Biochemist: The target is a bacterial 4Fe-4S ferredoxin, an iron-sulfur protein. Its sequence is: MSNCLQTPGVVKPVIDRDRCDGKADCVDVCPYNVFELGIMPPEQRTGLGFMTHVRGALNGWKQSFAVRAEACRACGLCVSACPEKAIRLQRD

The binder is a nanobody, numbered sequentially along its chain, and starts as: QVQLVESGGGLVRTGGSLRLSCAASGSIPGPHHMKWYRQAPGLQREWIATISYKGKVFYASSVEGRFTGSRENEETVYLYLNNLEPEDTAVYYCEVQSYFPYQSYWGQGTQVTVSS

Predicted starting complex, target first:
Amino acid sequence: MSNCLQTPGVVKPVIDRDRCDGKADCVDVCPYNVFELGIMPPEQRTGLGFMTHVRGALNGWKQSFAVRAEACRACGLCVSACPEKAIRLQRD
Amino acid sequence: QVQLVESGGGLVRTGGSLRLSCAASGSIPGPHHMKWYRQAPGLQREWIATISYKGKVFYASSVEGRFTGSRENEETVYLYLNNLEPEDTAVYYCEVQSYFPYQSYWGQGTQVTVSS
Repeated sequence: MSNCLQTPGVVKPVIDRDRCDGKADCVDVCPYNVFELGIMPPEQRTGLGFMTHVRGALNGWKQSFAVRAEACRACGLCVSACPEKAIRLQRD
Repeated sequence: QVQLVESGGGLVRTGGSLRLSCAASGSIPGPHHMKWYRQAPGLQREWIATISYKGKVFYASSVEGRFTGSRENEETVYLYLNNLEPEDTAVYYCEVQSYFPYQSYWGQGTQVTVSS
């Protein structure tokens, strides 16, 4: 889906930390550059599933972050492009 | 500093084809992707395609099936515009974006005009 809203910030992405494994697909497709790759801080790692800790240890805890969520225009591309289905769009 | 130059624009008739290129000069730090946008007069800039560092191409639905992106090397990408329609008339821009840290560079644009 590529139907972006005219007004940014009405809808923002929410990223499931148990599903995201730091692939750049959402960074690549977002026309408004909402996402960047980064490293999950250790304090955010508690409470996540066992497999999330395994993947984090293997890939250096790389994740995608919605660092410019206010620029999101609800295009839907990040949702469809994510191979792990880790992203949902949510009204803020 | 990285500079981007788009080229290949021009005037074509409906149904025609063009090949746009975007070439980066200078050293782009690390892995990066290149995106294509277009902007018609009075409209907001529209994303149309991304060529990722590994060469995977993502398309907006408005151009999928008609436009094809490819990467020649780390500094140069192409956008093939096929079956052009008057609605495709716009200035076409490329953007280079590195992944980490995030850095973004823009070109000056190349005009595409599709006559009926």

Where does it sit?

Structural biologist: On a helical stretch around target D28, a strand from F35 to I39, and nearby loops carrying P31, N33 and R68. All structures and outcomes here are computed, with no affinity measured.

Biochemist: Binder F100, in CDR3, grazes target L37 and G38. Is F100->T a gain or a loss?

Structural biologist: A large predicted loss, with no reliable pose for the mutant. Threonine may be too short and polar for that patch.

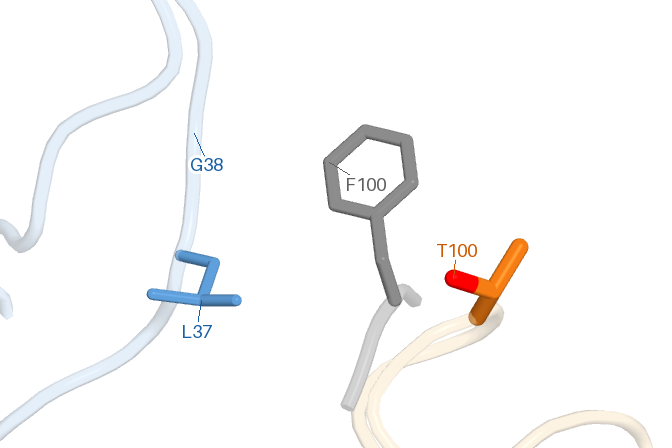
F100->T overlaid on the parent's pose near target L37 and G38, with the old side chain gray, the new one orange and target residues blue. Each close-up shows one of several predicted models, with close polar atoms joined by dashes; the description keeps to bonds found in a majority of the models.

Biochemist: In CDR1, K35 hydrogen-bonds to target N33 and the C30 backbone. In CDR3, Y99 lies against target A24, V27 and D28, hydrogen-bonding to D28. Any benefit from K35->Y with Y99->M?

Structural biologist: None; the pair is a serious predicted liability. The complex becomes uncertain, and either replacement could be responsible, since both remove hydrogen-bonding groups in use.

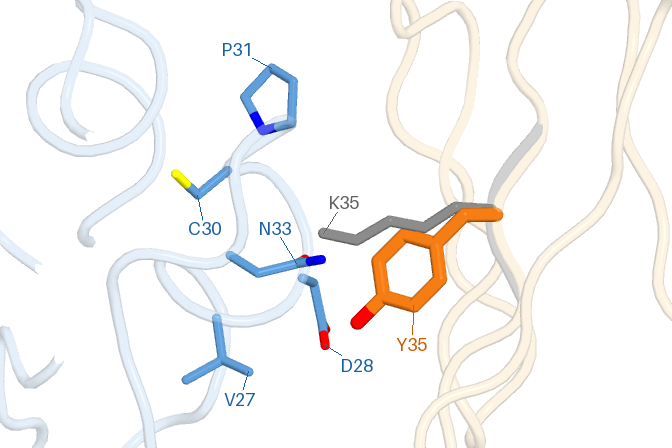
K35->Y overlaid on the parent's pose near target C30, P31 and N33.

Biochemist: S52, in CDR2, only brushes target D28. Would S52->G leave binding unaffected?

Structural biologist: No, predicted binding drops steeply, and no clear pose emerges. So faint a contact doesn't explain that, though glycine might loosen the loop.

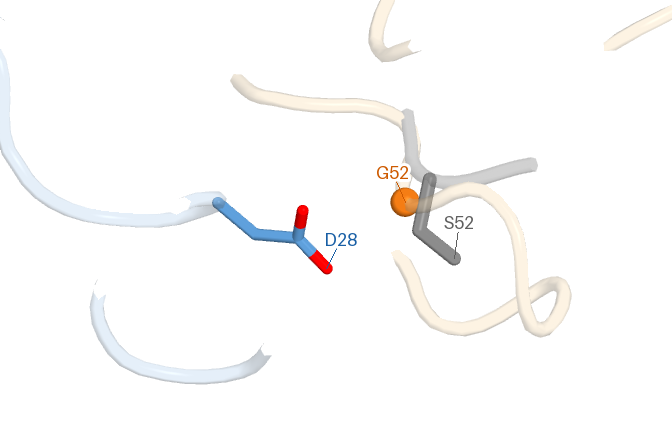
S52->G overlaid on the parent's pose near target D28.

Biochemist: Q97, in CDR3, hydrogen-bonds to target N33. Does Q97->G make the binder stick better?

Structural biologist: Yes, predicted binding improves greatly, and this mutant becomes the parent sequence. Glycine makes no lasting contact, and binder H33 loses its V27 packing and D28 hydrogen bond. However, binder Y99 now pairs backbones with target L37, and F100 packs along L37, G38 and I39. Removing the side chain may let CDR3 settle against that strand.

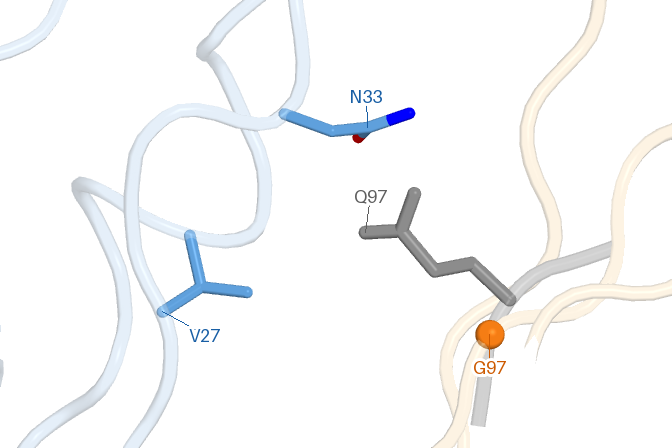
Q97->G beside target V27 and N33.

Biochemist: Besides Y99, CDR3 has Y102, which hydrogen-bonds to target N33 and rests on E36 and R68. Would Y99->N with Y102->Q tighten or loosen the grip?

Structural biologist: Loosen it greatly, in the prediction, leaving no dependable pose. Two amides probably cannot cover the surface that two rings do.

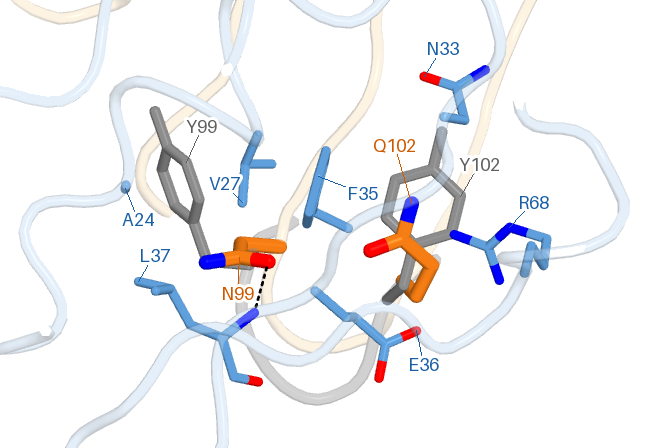
Y99->N and Y102->Q near target V27, N33, L37 and R68.

Biochemist: T50, in CDR2, packs against target D28 and hydrogen-bonds to its backbone, while F100 lines the strand. Which way would T50->I with F100->G move binding?

Structural biologist: Far downward, as modelled. Isoleucine meets target V29 and P31 but has no hydroxyl, and glycine only skims E36 and L37. Binder Y102 gains a backbone hydrogen bond to E36, but K35 loses contacts with V27 and D28, and Q44 its bond to R73. The lost bonds and strand packing probably both count.

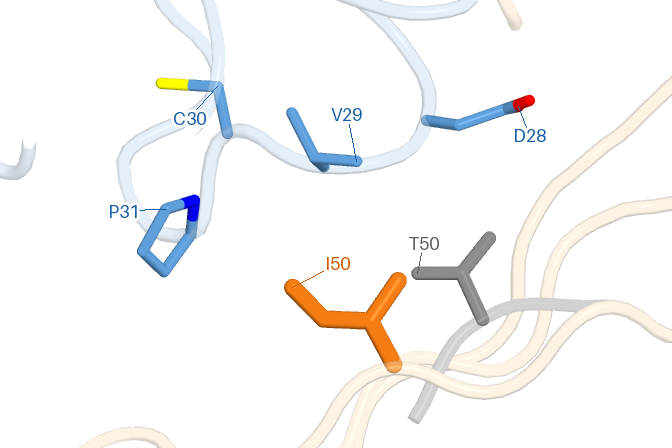
T50->I beside target D28, V29 and P31.

Biochemist: Y99 touches target A24, V27, D28 and L37. Is Y99->F alone a gain or a loss?

Structural biologist: A large predicted loss, without a trustworthy pose. Only the hydroxyl is removed, which suggests its hydrogen bond to target D28 anchors the interface.

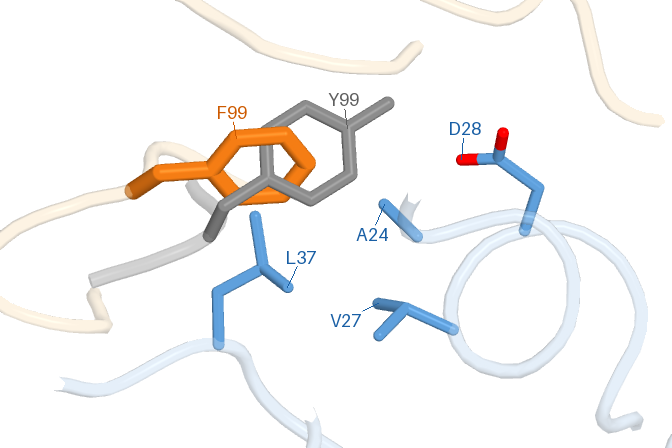
Y99->F near target A24, V27, D28 and L37.

Biochemist: S52 brushes target D28, CDR3's E95 brushes N33, and Y102 contacts N33, E36 and R68. Any benefit from S52->D, E95->I and Y102->M?

Structural biologist: None; predicted binding is far weaker and the placement uncertain. Aspartate could repel target D28, but the three effects can't be separated.

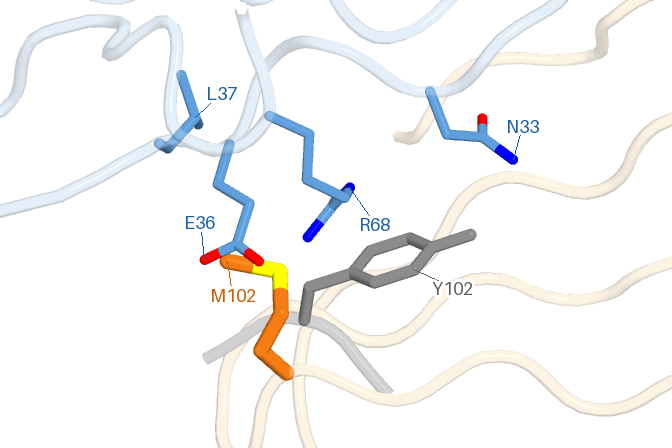
Y102->M overlaid on the parent's pose near target N33, E36 and R68.

Biochemist: F58, in CDR2, covers target D25, D28 and V29, while Y99 and Y102 hydrogen-bond to D28 and N33 respectively. Would F58->Y, Y99->V and Y102->F leave binding unaffected?

Structural biologist: No, expected binding falls sharply, with no settled pose. Losing the tyrosine at 99 might be enough by itself.

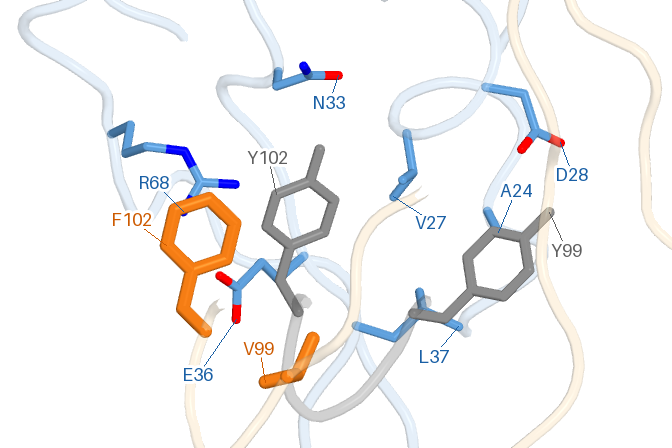
Y99->V and Y102->F overlaid on the parent's pose near target D28, N33 and L37.

Biochemist: T50 and S52 both meet target D28, and Y102 bonds to N33. Do T50->Y, S52->A and Y102->F make it stick better?

Structural biologist: No, predicted binding is much worse, and the binder can't be placed reliably. A ring at 50 may crowd the helix, though all three replacements alter polar groups.

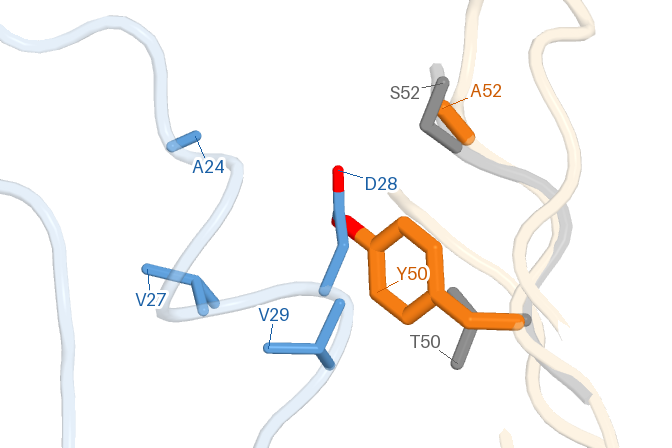
T50->Y and S52->A overlaid on the parent's pose near target V27, D28 and V29.

Biochemist: S52, F58 and Y99 all touch target D28. Would S52->E, F58->W and Y99->L tighten or loosen the grip?

Structural biologist: Loosen it severely, as computed, with no convincing pose. Plausibly D28 suffers from both losing its tyrosine partner and gaining an acidic neighbour.

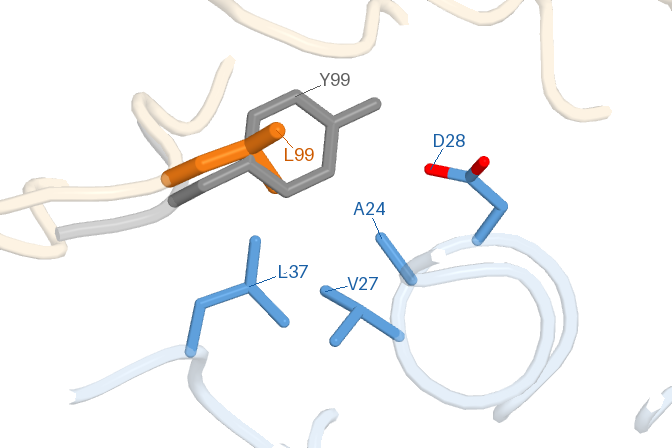
Y99->L overlaid on the parent's pose near target V27, D28 and L37.

Biochemist: Y53, in CDR2, has no persistent contact, and F100 lies along target L37 to I39. Which way would Y53->R with F100->M move binding?

Structural biologist: Upward, in the prediction, making this the parent sequence. Arginine lightly touches target G22, K23, A24 and L37, methionine keeps the strand packing, and binder Y102 gains a backbone hydrogen bond to E36. A flexible hydrophobe may fit the strand better, but neither replacement can take sole credit.

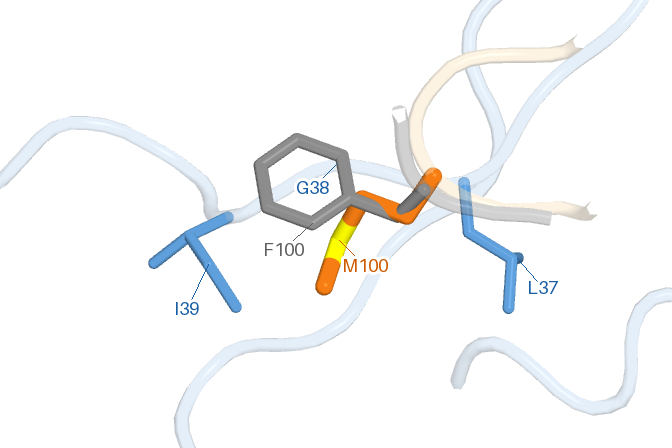
F100->M beside target L37, G38 and I39.

Biochemist: F58 and Y99 pack on the target helix, and E95 grazes target N33. Are F58->L, E95->T and Y99->F a gain or a loss?

Structural biologist: A large predicted loss, with the pose unresolved. That fits the effect of Y99->F alone, so it says little about the other two.

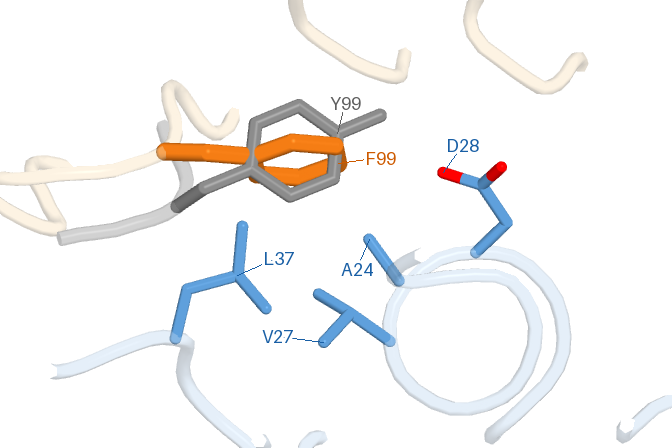
Y99->F near target A24, V27, D28 and L37.

Biochemist: S52 skims target D28, and CDR3's P101 skims E36. Any benefit from S52->N with P101->S?

Structural biologist: No predicted benefit and no harm, so the parent sequence stays. Asparagine packs against and hydrogen-bonds to D28, and serine still skims E36, but binder Y102 loses its bond to target N33. The changes may cancel.

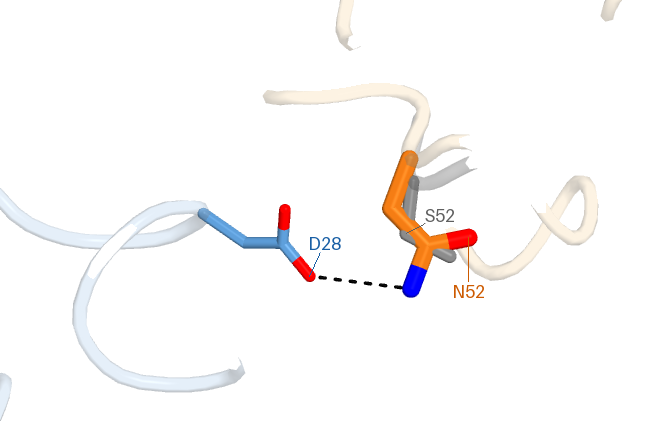
S52->N beside target D28.

Biochemist: Y99 bonds to target D28, and M100 packs on L37 to I39. Would Y99->F with M100->V leave binding unaffected?

Structural biologist: No, modelled binding drops heavily and the pose is uncertain. The missing hydroxyl probably masks whatever valine does.

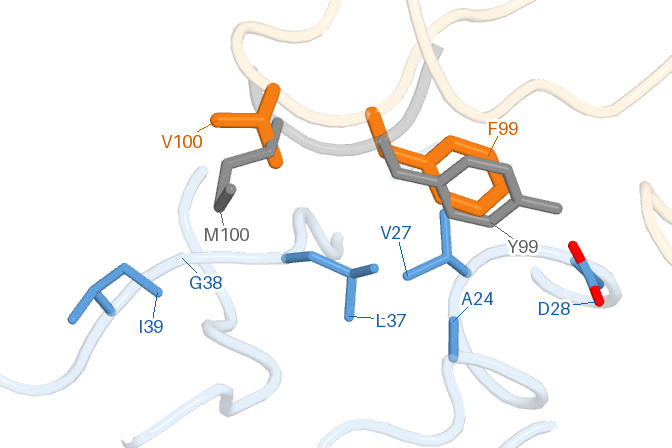
Y99->F and M100->V near target D28, L37, G38 and I39.

Biochemist: H33, in CDR1, just reaches target V27 and D28, F58 covers the helix, and M100 the strand. Do H33->R, F58->Y and M100->Y make it stick better?

Structural biologist: No, predicted binding is worse. Arginine hydrogen-bonds to target N33 and Y58 to D25, while Y100 keeps the strand packing. But binder Y99 loses its backbone pairing with L37, and Y102 its hold on N33. The bulkier ring at 100 may displace CDR3.

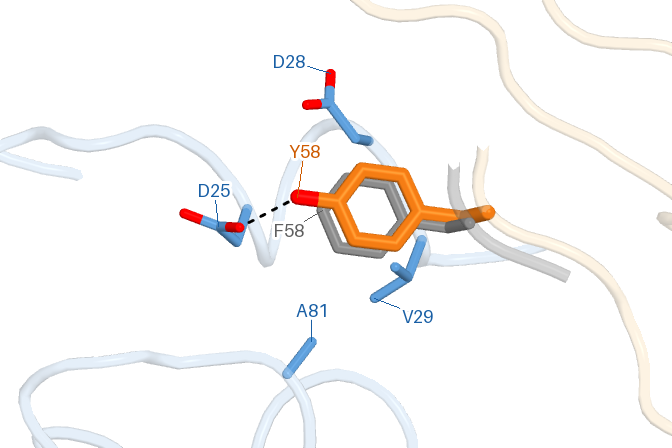
F58->Y beside target D25, D28 and V29.

Biochemist: H33 grazes the target helix, Y102 contacts target N33, E36 and R68, and CDR3's S104 has no stable contact. Would H33->R, Y102->L and S104->Y tighten or loosen the grip?

Structural biologist: Tighten it, as predicted, and this becomes the parent sequence. Arginine hydrogen-bonds to target N33. Leucine packs on N33 and E36, keeping the backbone bond to E36, while Y104 packs on N33 and hydrogen-bonds to R68. Binder K35 loses a bond to the V27 backbone. Together, the three seem to enclose target N33 better.

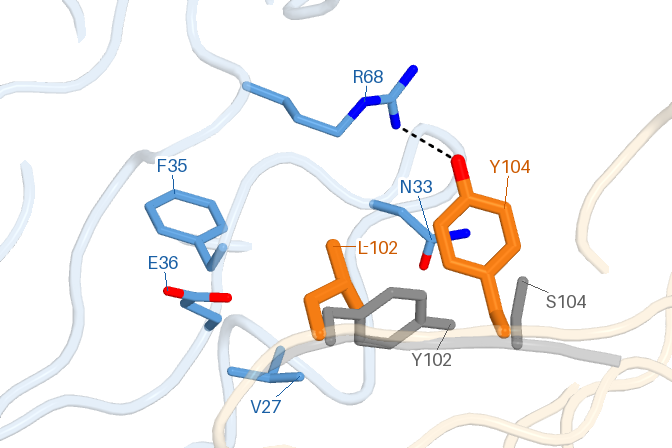
Y102->L and S104->Y beside target N33, E36 and R68.

Biochemist: Binder R33, Y99 and Y104 hydrogen-bond to target N33, D28 and R68 respectively. Which way would R33->N, Y99->L and Y104->E move binding?

Structural biologist: Steeply downward, by prediction, with no credible pose. All three bonding side chains change at once, and losing Y99 may suffice.

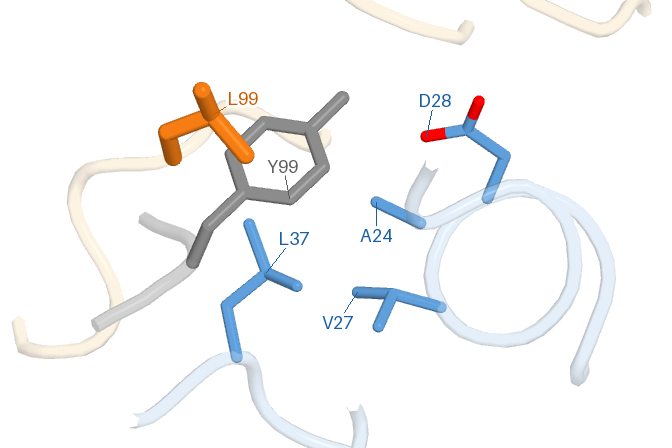
Y99->L overlaid on the parent's pose near target V27, D28 and L37.

Biochemist: Which design is best overall?

Structural biologist: The one carrying H33->R, Y53->R, Q97->G, F100->M, Y102->L and S104->Y. It has a confidently modelled interface and is predicted to bind far better than the start: QVQLVESGGGLVRTGGSLRLSCAASGSIPGPHRMKWYRQAPGLQREWIATISRKGKVFYASSVEGRFTGSRENEETVYLYLNNLEPEDTAVYYCEVGSYMPLQYYWGQGTQVTVSS

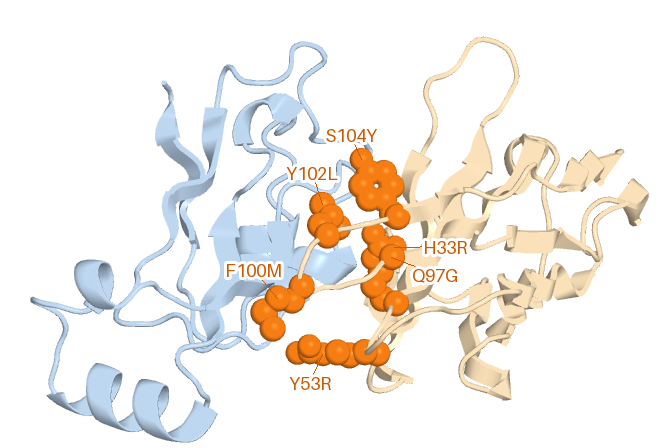
The final complex, target pale blue and binder pale orange, with side chains that differ from the start as orange spheres.

Biochemist: What does this target want from a binder?

Structural biologist: The predictions favor tyrosine at binder 99, bonding to target D28 and pairing backbones with L37. They favor glycine at 97 and a long hydrophobe such as methionine at 100, against the strand. Around target N33 they favor polar R33, K35 and E95, with packing from L102 and Y104, the latter also bonding to R68.

On the helix, the best model keeps binder T50's hydroxyl, F58's ring and a salt bridge from K56 to target D25. Framework Y37 and W47 cover target P31, and Q44 bonds to R73, though K56 and these three are never varied.

The predictions argue against replacing Y99, even with phenylalanine, and against threonine at 100 or glycine at 52. Acidic residues near target D28 and large ones at 50 also look unfavorable, but appear only in combinations.